Shaping a nanobody against a DUF6878 protein

A tryptophan sits in one loop of the target, a DUF6878 domain-containing protein from Sphingomonadaceae, followed directly by a glutamate and an aspartate. The site also takes in a second acidic stretch, a helix and a loop bearing a phenylalanine.

Target sequence: MSDTATAAPPAAGSAFDACKQAFFPILAAHGIARVTIGYNGEGDEGQVNDVAAFDDAGDQVDLPAVDCERHQLGFDGTIASDVTDLASALDSFATEALCALYMGWEDNAGSCGELEILTAPRTVTLTHNWRIETFDTTVSEL

Starting nanobody: DVQLQASGGGSVQAGGSLRLSCVASQNLSSFYTLGWYRQVPGSQRERVALIYAIETNYAGSVEGRFTISRDNAKNSIYLQMNNLKPEDSAVYYCRAFDKRRYWGQGTQVTVSS

This is the structural model for those sequences.
Amino acid sequence: MSDTATAAPPAAGSAFDACKQAFFPILAAHGIARVTIGYNGEGDEGQVNDVAAFDDAGDQVDLPAVDCERHQLGFDGTIASDVTDLASALDSFATEALCALYMGWEDNAGSCGELEILTAPRTVTLTHNWRIETFDTTVSEL
Amino acid sequence: DVQLQASGGGSVQAGGSLRLSCVASQNLSSFYTLGWYRQVPGSQRERVALIYAIETNYAGSVEGRFTISRDNAKNSIYLQMNNLKPEDSAVYYCRAFDKRRYWGQGTQVTVSS
């Protein structure tokens, strides 16, 4: 079952807002209508793996090679900030969101999902799926 | 590469306490999450406790008994384990995550009835 909306801890929410204020104008200025960021916690590594950008016509385009402010919740609850490239900033944003909302997403048998960024409405939606394991048990008497 | 050294395991009677320590080879700020996992032979490692910034997450079986903490100046995380039960017996591993998982060597915890 997927989770499409979960409230972040309040301090993490401020970092997310700062990130959105940084990347939305850049996305708009470069004609990017939609970004999708897929992730998969299966196996030995949890990774944000599939960053894809799309224009107004729905065609996939490359992310521009431009700088973007990056904001992260620090160990003391304050926001730590730096500047990196847009792709890295989006990757960090998605990773931080997963850690804040679904701590442990990266475990074996963990989770998968997609973060969707829509530029015009300035919305970010996370669809999160926890993996479950079931067993089909058969008992035989010898 | 990231190196983690766990210590503080041992044998204790049920109801006792232990404190595990894990020292990282680099600043803890380099990681998204830090935590403790445990493994019983023949089973997968299970999450015990994680820390992300000021937030913590605990397995239901240990909540209220175990406390994860960190000391950034010593590049260390800790697991205070109180009211230990025989089912807490396992090898305990510290883990750091920065998009890759880094594991410490385990430290054995044995809780007798």
């Amino acid at each position: 079952m997927s989770d499409t909306a979960t409230a972040a801890p309040p301090a993490a929410g401020s970092a997310f807002d700062a990130c959105k204020q940084a990347f939305f104008p850049i996305l708009a200025a470069h004609g990017i209508a939609r970004v999708t960021i897929g992730y998969n916690g299966e196996g030995d590594e949890g990774q944000v793996n599939d960053v894809a950008a799309f224009d107004d016509a729905g065609d996939q385009v490359d992310l521009p090679a431009v700088d973007c402010e990056r904001h992260q919740l620090g160990f003391d609850g304050t926001i730590a900030s730096d500047v990196t490239d847009l792709a890295s900033a989006l990757d960090s944003f998605a990773t931080e969101a997963l850690c804040a909302l679904y701590m442990g997403w990266e475990d074996n048998a963990g989770s998968c999902g997609e973060l969707e960024i829509l530029t015009a409405p300035r919305t970010v939606t996370l669809t999160h799926n926890w993996r479950i394991e079931t067993f089909d048990t058969t008992v035989s008497e010898l | 590469d990231v190196q983690l050294q766990a210590s503080g395991g041992g044998s204790v009677q049920a109801g006792g306490s232990l404190r595990l320590s894990c020292v990282a080879s680099q600043n803890l700020s380099s990681f998204y999450t830090l935590g403790w996992y445990r493994q019983v032979p023949g089973s997968q490692r299970e999450r015990v406790a994680l820390i992300y910034a000021i937030e913590t997450n605990y397995a239901g079986s240990v909540e209220g008994r175990f406390t994860i903490s960190r000391d950034n100046a010593k590049n260390s995380i800790y697991l205070q384990m109180n009211n230990l039960k025989p089912e807490d017996s396992a090898v305990y591993y510290c883990r750091a995550f920065d998009k890759r998982r880094y594991w410490g060597q385990g430290t054995q915890v044995t809780v007798s009835s």

Numbering runs sequentially along each chain, with no antibody scheme. Every structure and outcome here is computed, and none is measured in a lab. Substitutions are always in the binder, and each design is compared with the template, the best design so far.

S29G+R100S scores level with the starting template, which stays. In CDR1, glycine all but leaves the target's F75, while in CDR3 serine gives up the salt bridge to the target's E45. Neither original contact looks essential.

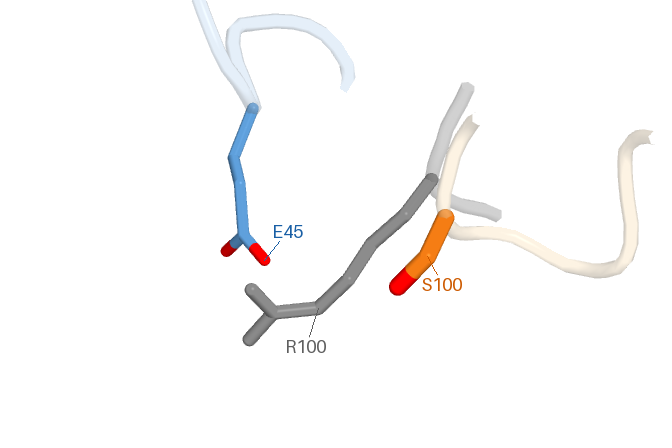
R100S beside the target's E45, with the old side chain gray, the new one orange and target residues blue. The close-ups each come from a single predicted structure, whose polar contacts are dashed; some don't hold up in repeat predictions, and the text doesn't count them.

F97Y+K99G underperforms in silico. In CDR3, F97 lies against the target's G46, W105 and E106; tyrosine keeps W105 and hydrogen bonds to the G46 backbone. Glycine removes K99's salt bridge to the target's D91, and the new bond may not repay the lost charge pairing and packing.

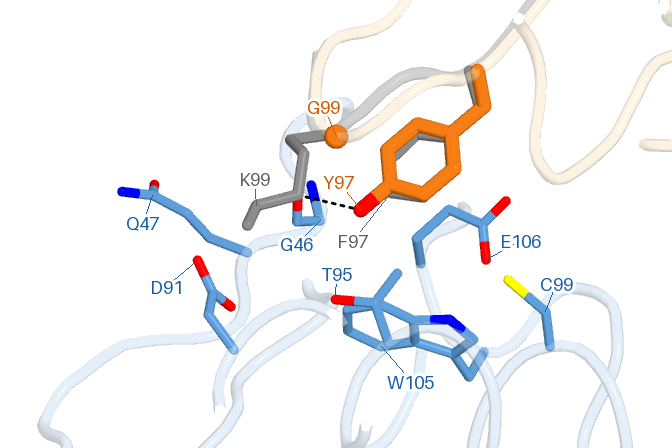
F97Y and K99G with the target's G46, D91, W105 and E106.

L28Q+R101E is predicted to bind far worse, and no reliable pose emerges. L28 only grazes the target's F75, but R101 in CDR3 hydrogen bonds to the backbone of the target's G41, G43, D44 and E106. Glutamate cannot donate those bonds and is probably repelled by the nearby acids.

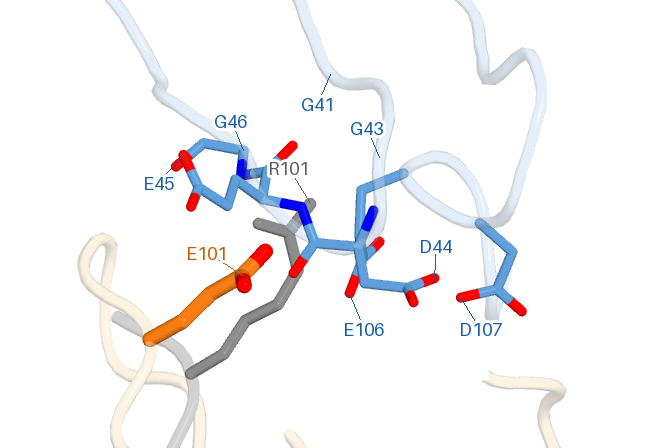
R101E among the target's G43, D44, E45 and E106.

S29G+E55N makes no appreciable difference, so the template stands. Glycine again loosens the contact with the target's F75, and in CDR2 asparagine rests on the target's P9 just as glutamate does. The negative charge at 55 seems dispensable.

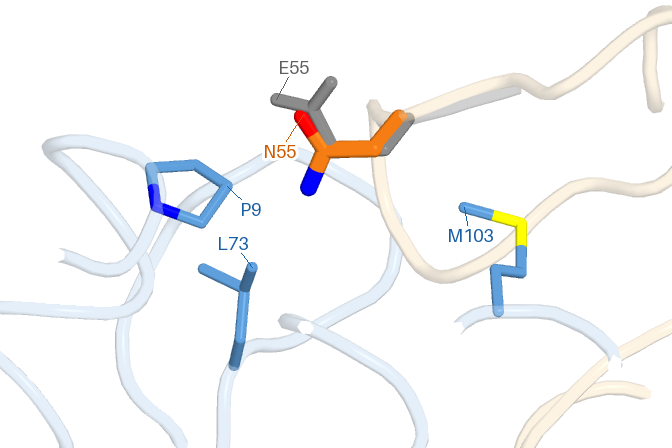
E55N near the target's P9, L73 and M103.

L28M+F31W is a poorer predicted binder. Both original CDR1 residues merely brush the target's F75, and the new design has no dependable pose, so the contacts leave the decline unexplained.

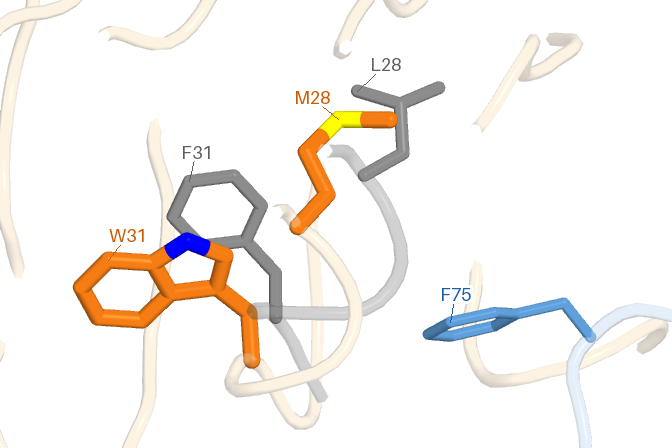
L28M and F31W beside the target's F75.

Y52P+R101K scores far below the template, without a trustworthy pose. Y52 in CDR2 covers the target's E96, C99, A100 and M103; proline lacks that aromatic face and may distort the loop. Lysine keeps R101's charge but offers fewer hydrogen bond donors. Either change could be responsible.

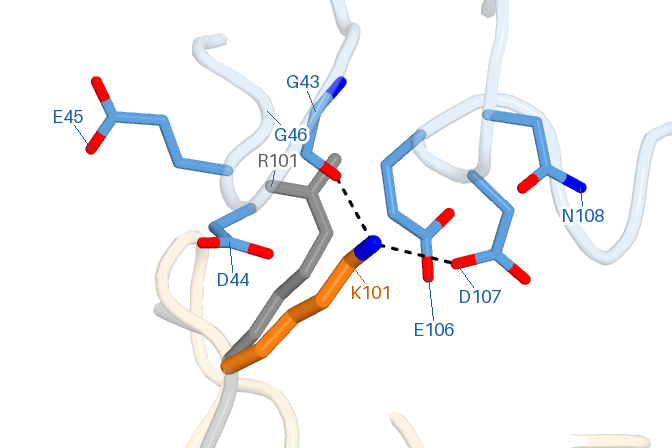
R101K near the target's D44, E45, E106 and D107.

E55P+R101Q underperforms badly in silico, and its placement is uncertain. Proline constrains the backbone where E55 meets the target's P9, and glutamine is probably too short to reproduce R101's bonds to the target backbone.

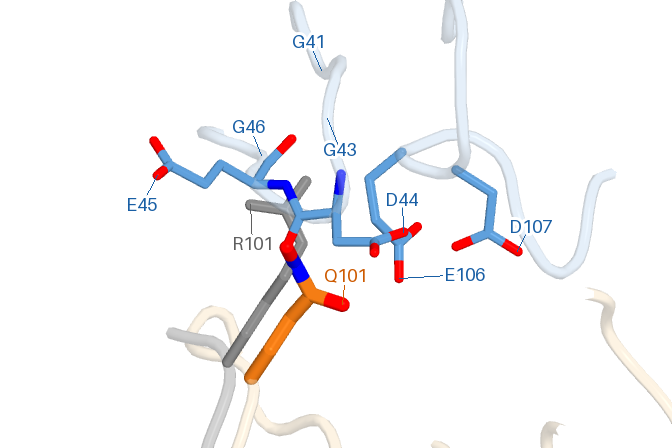
R101Q with the target's G43, D44, E45 and E106.

Y52F+F97W outperforms the template in silico and replaces it. F52 loses the hydrogen bond to the target's E96 but covers the same surface, suggesting the ring matters more than the hydroxyl. W97 keeps the target's W105 and trades G46 and E106 for V48, T95 and C99. Its larger ring plausibly suits this less polar patch, though neither substitution is tested alone.

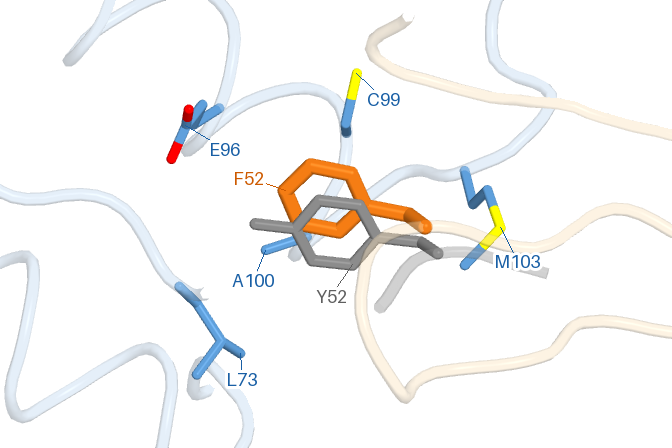
Y52F against the target's E96, C99, A100 and M103.

N57S+W97L is a much poorer predicted binder, with no convincing pose. Serine shortens a CDR2 side chain that touches the target's M103. Leucine is still hydrophobic but probably cannot span the target's V48, T95, C99 and W105 as tryptophan does.

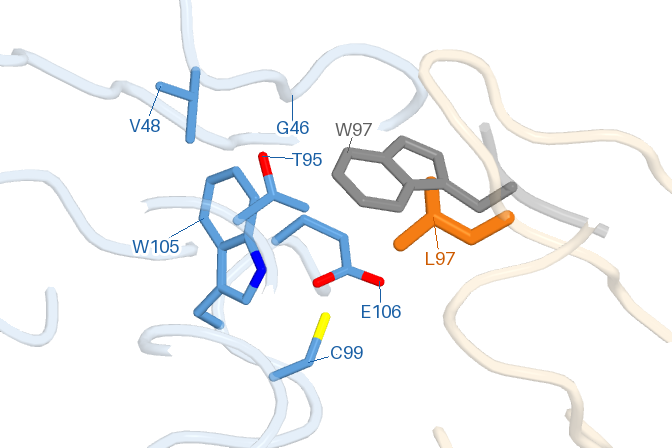
W97L with the target's V48, T95, C99 and W105.

Y32H+T56I scores far below the template and yields no reliable pose. Y32 in CDR1 leans on T95 and E96 of the target helix, whereas T56 hardly reaches the target's M103. The smaller, more polar ring at 32 is a plausible cause, although isoleucine could also disturb CDR2.

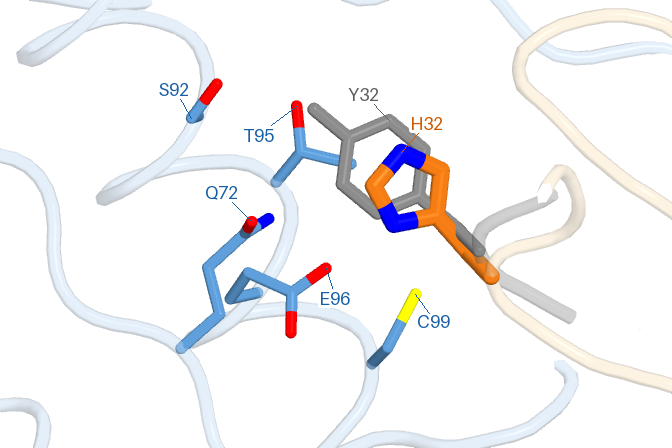
Y32H beside the target's T95, E96 and C99.

F52A+I54N is predicted to bind worse. Alanine retains the target's M103 but uncovers E96, C99 and A100, while position 54 shifts from the target's D76 and G77 to L73. Fresh contacts around CDR1 apparently cannot make up for the lost hydrophobic bulk.

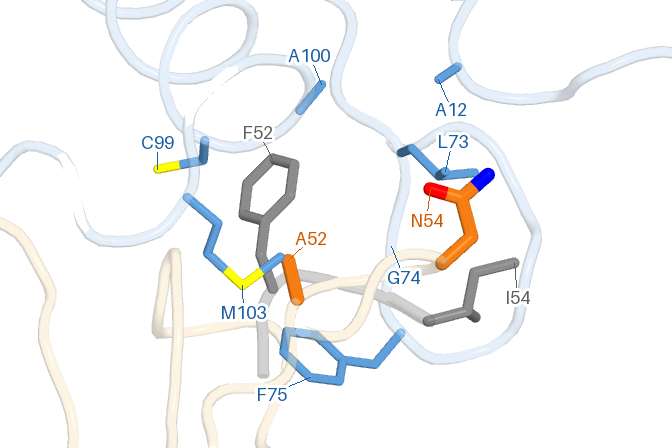
I54N and F52A near the target's L73, C99, A100 and M103.

L50I+N57W underperforms the template in silico. Both CDR2 positions touch the target's M103 before and after, so the larger ring finds no new partner. Contacts shift elsewhere, including the loss of E55's with the target's P9, but none clearly explains the result.

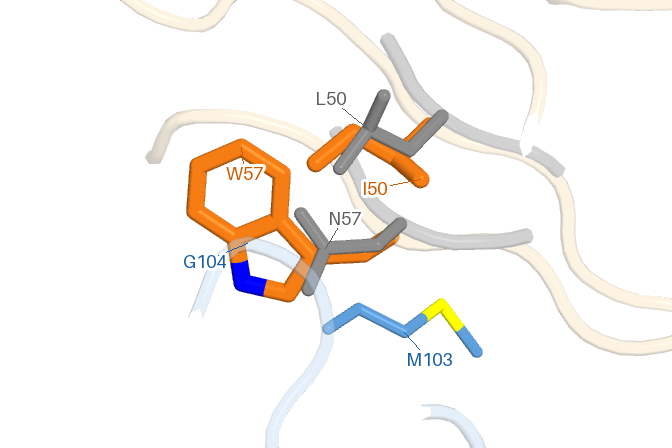
L50I and N57W beside the target's M103 and G104.

I54V+R101Y is predicted to bind far better and becomes the template. Valine keeps the target's D76 and releases G77. R101, which in the outgoing template forms a salt bridge with the target's E45, gives way to a ring lying across E45, G46 and E106, hydrogen bonded to E106 and the G46 backbone. The binder's framework also gains contacts, Y37 with the target's D44 and W103 with its E45. Tyrosine's blend of packing and hydrogen bonding likely drives the gain, though valine may contribute.

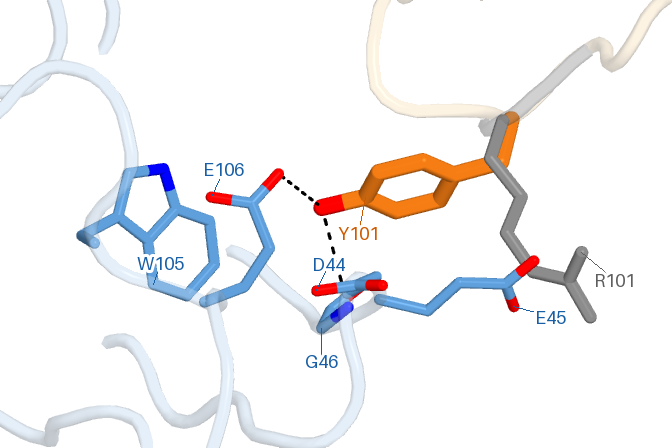
R101Y with the target's E45, G46, W105 and E106.

Y32V+R95Q scores far below this template, with no credible pose. Valine removes the ring that rests on the target's T95 and E96, and glutamine cannot form the salt bridge that R95 in CDR3 makes with the target's E106. Both losses could matter.

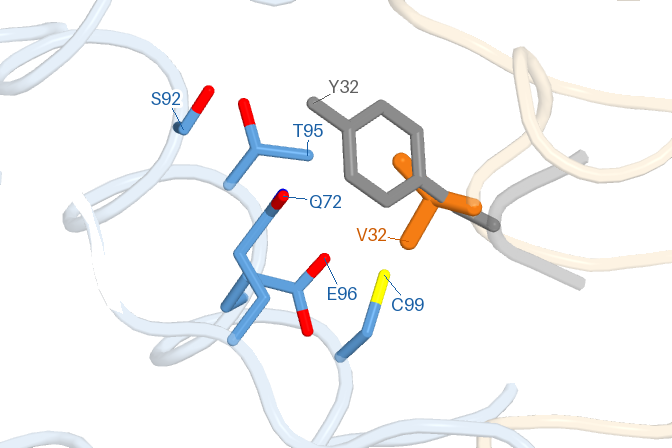
Y32V near the target's T95, E96 and C99.

W97Y+Y101K underperforms by a wide margin in silico. Y97 keeps the target's W105 and bonds to Q47, but leaves V48, T95 and C99. K101 touches the target's D44 and bonds to the E106 backbone, abandoning E45 and G46. The new polar contacts seem a poor exchange for the lost ring packing.

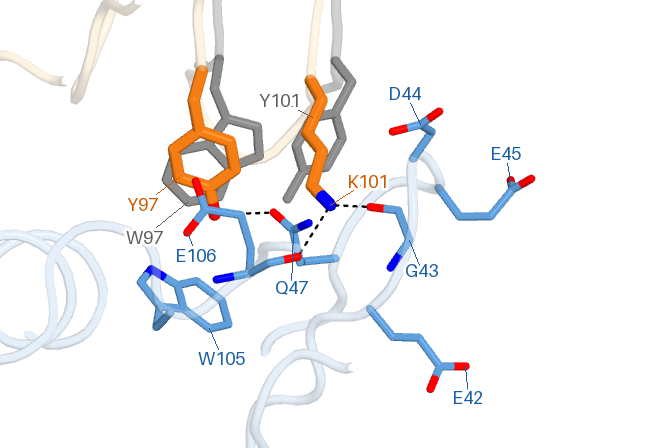
Y101K and W97Y with the target's D44, Q47, W105 and E106.

S29R+E55I scores above the template and takes its place. R29 touches the target's F75, as serine does. Where E55 meets only the target's P9, isoleucine also reaches L73, A100 and M103. Filling this hydrophobic patch is the likelier explanation, especially as polar asparagine adds no contacts there, but the two substitutions are not separated.

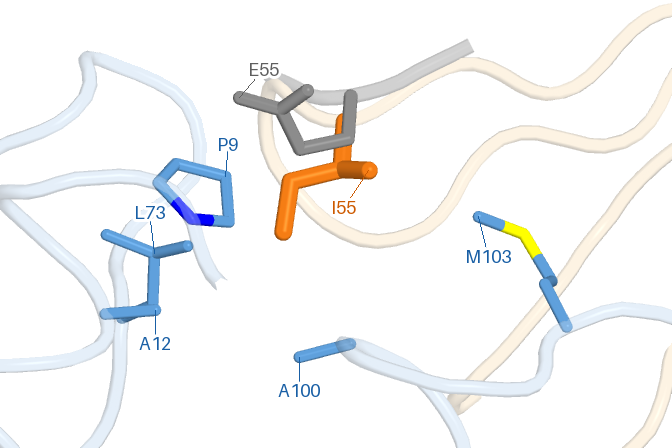
E55I among the target's P9, L73, A100 and M103.

Y32H+Y101K is predicted to bind far worse. Histidine keeps the target's T95 but loses E96. Lysine gains a salt bridge to the target's D107 and a backbone bond to G43, yet gives up E45 and G46, and the binder's Y37 and R45 lose hold of the target's D44. Matching charge apparently cannot offset the loss of both tyrosines.

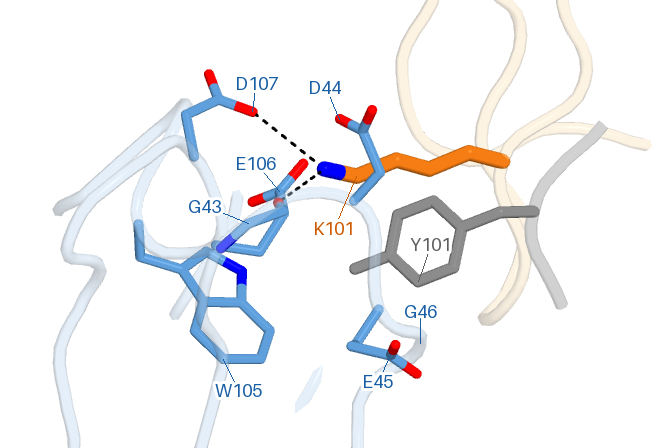
Y101K with the target's G43, D44, E106 and D107.

The best design overall carries S29R+Y52F+I54V+E55I+F97W+R101Y. It is predicted to bind far better than the starting nanobody, with a confidently modelled interface.

Final sequence: DVQLQASGGGSVQAGGSLRLSCVASQNLRSFYTLGWYRQVPGSQRERVALIFAVITNYAGSVEGRFTISRDNAKNSIYLQMNNLKPEDSAVYYCRAWDKRYYWGQGTQVTVSS

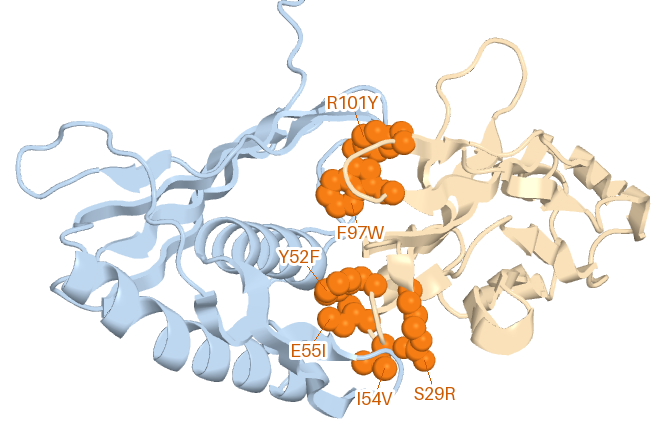
The final complex, with the target pale blue, the binder pale orange and side chains that differ from the start as orange spheres.

Since substitutions come in pairs, the lessons for single positions are inferences. The predictions favor aromatic rings at the heart of the binder's interface: tryptophan at 97 for the target's V48, T95, C99 and W105, tyrosine at 101 across E45, G46 and E106, and phenylalanine at 52 and tyrosine at 32 against the helix. In CDR2, they favor isoleucine at 55 for the patch around the target's L73 and M103, with valine at 54. Binder positions 29 and 100 look more forgiving.

The favored designs also keep salt bridges from the binder's R95 to the target's E106, K99 to D91, and framework R47 to D107. Even so, the predictions argue against choosing positive charge at 101 simply because its neighbors are acidic. Designs that shrink the rings at 32, 52 or 97, put lysine, glutamine or glutamate at 101, or introduce proline at 52 or 55 are all predicted to bind worse.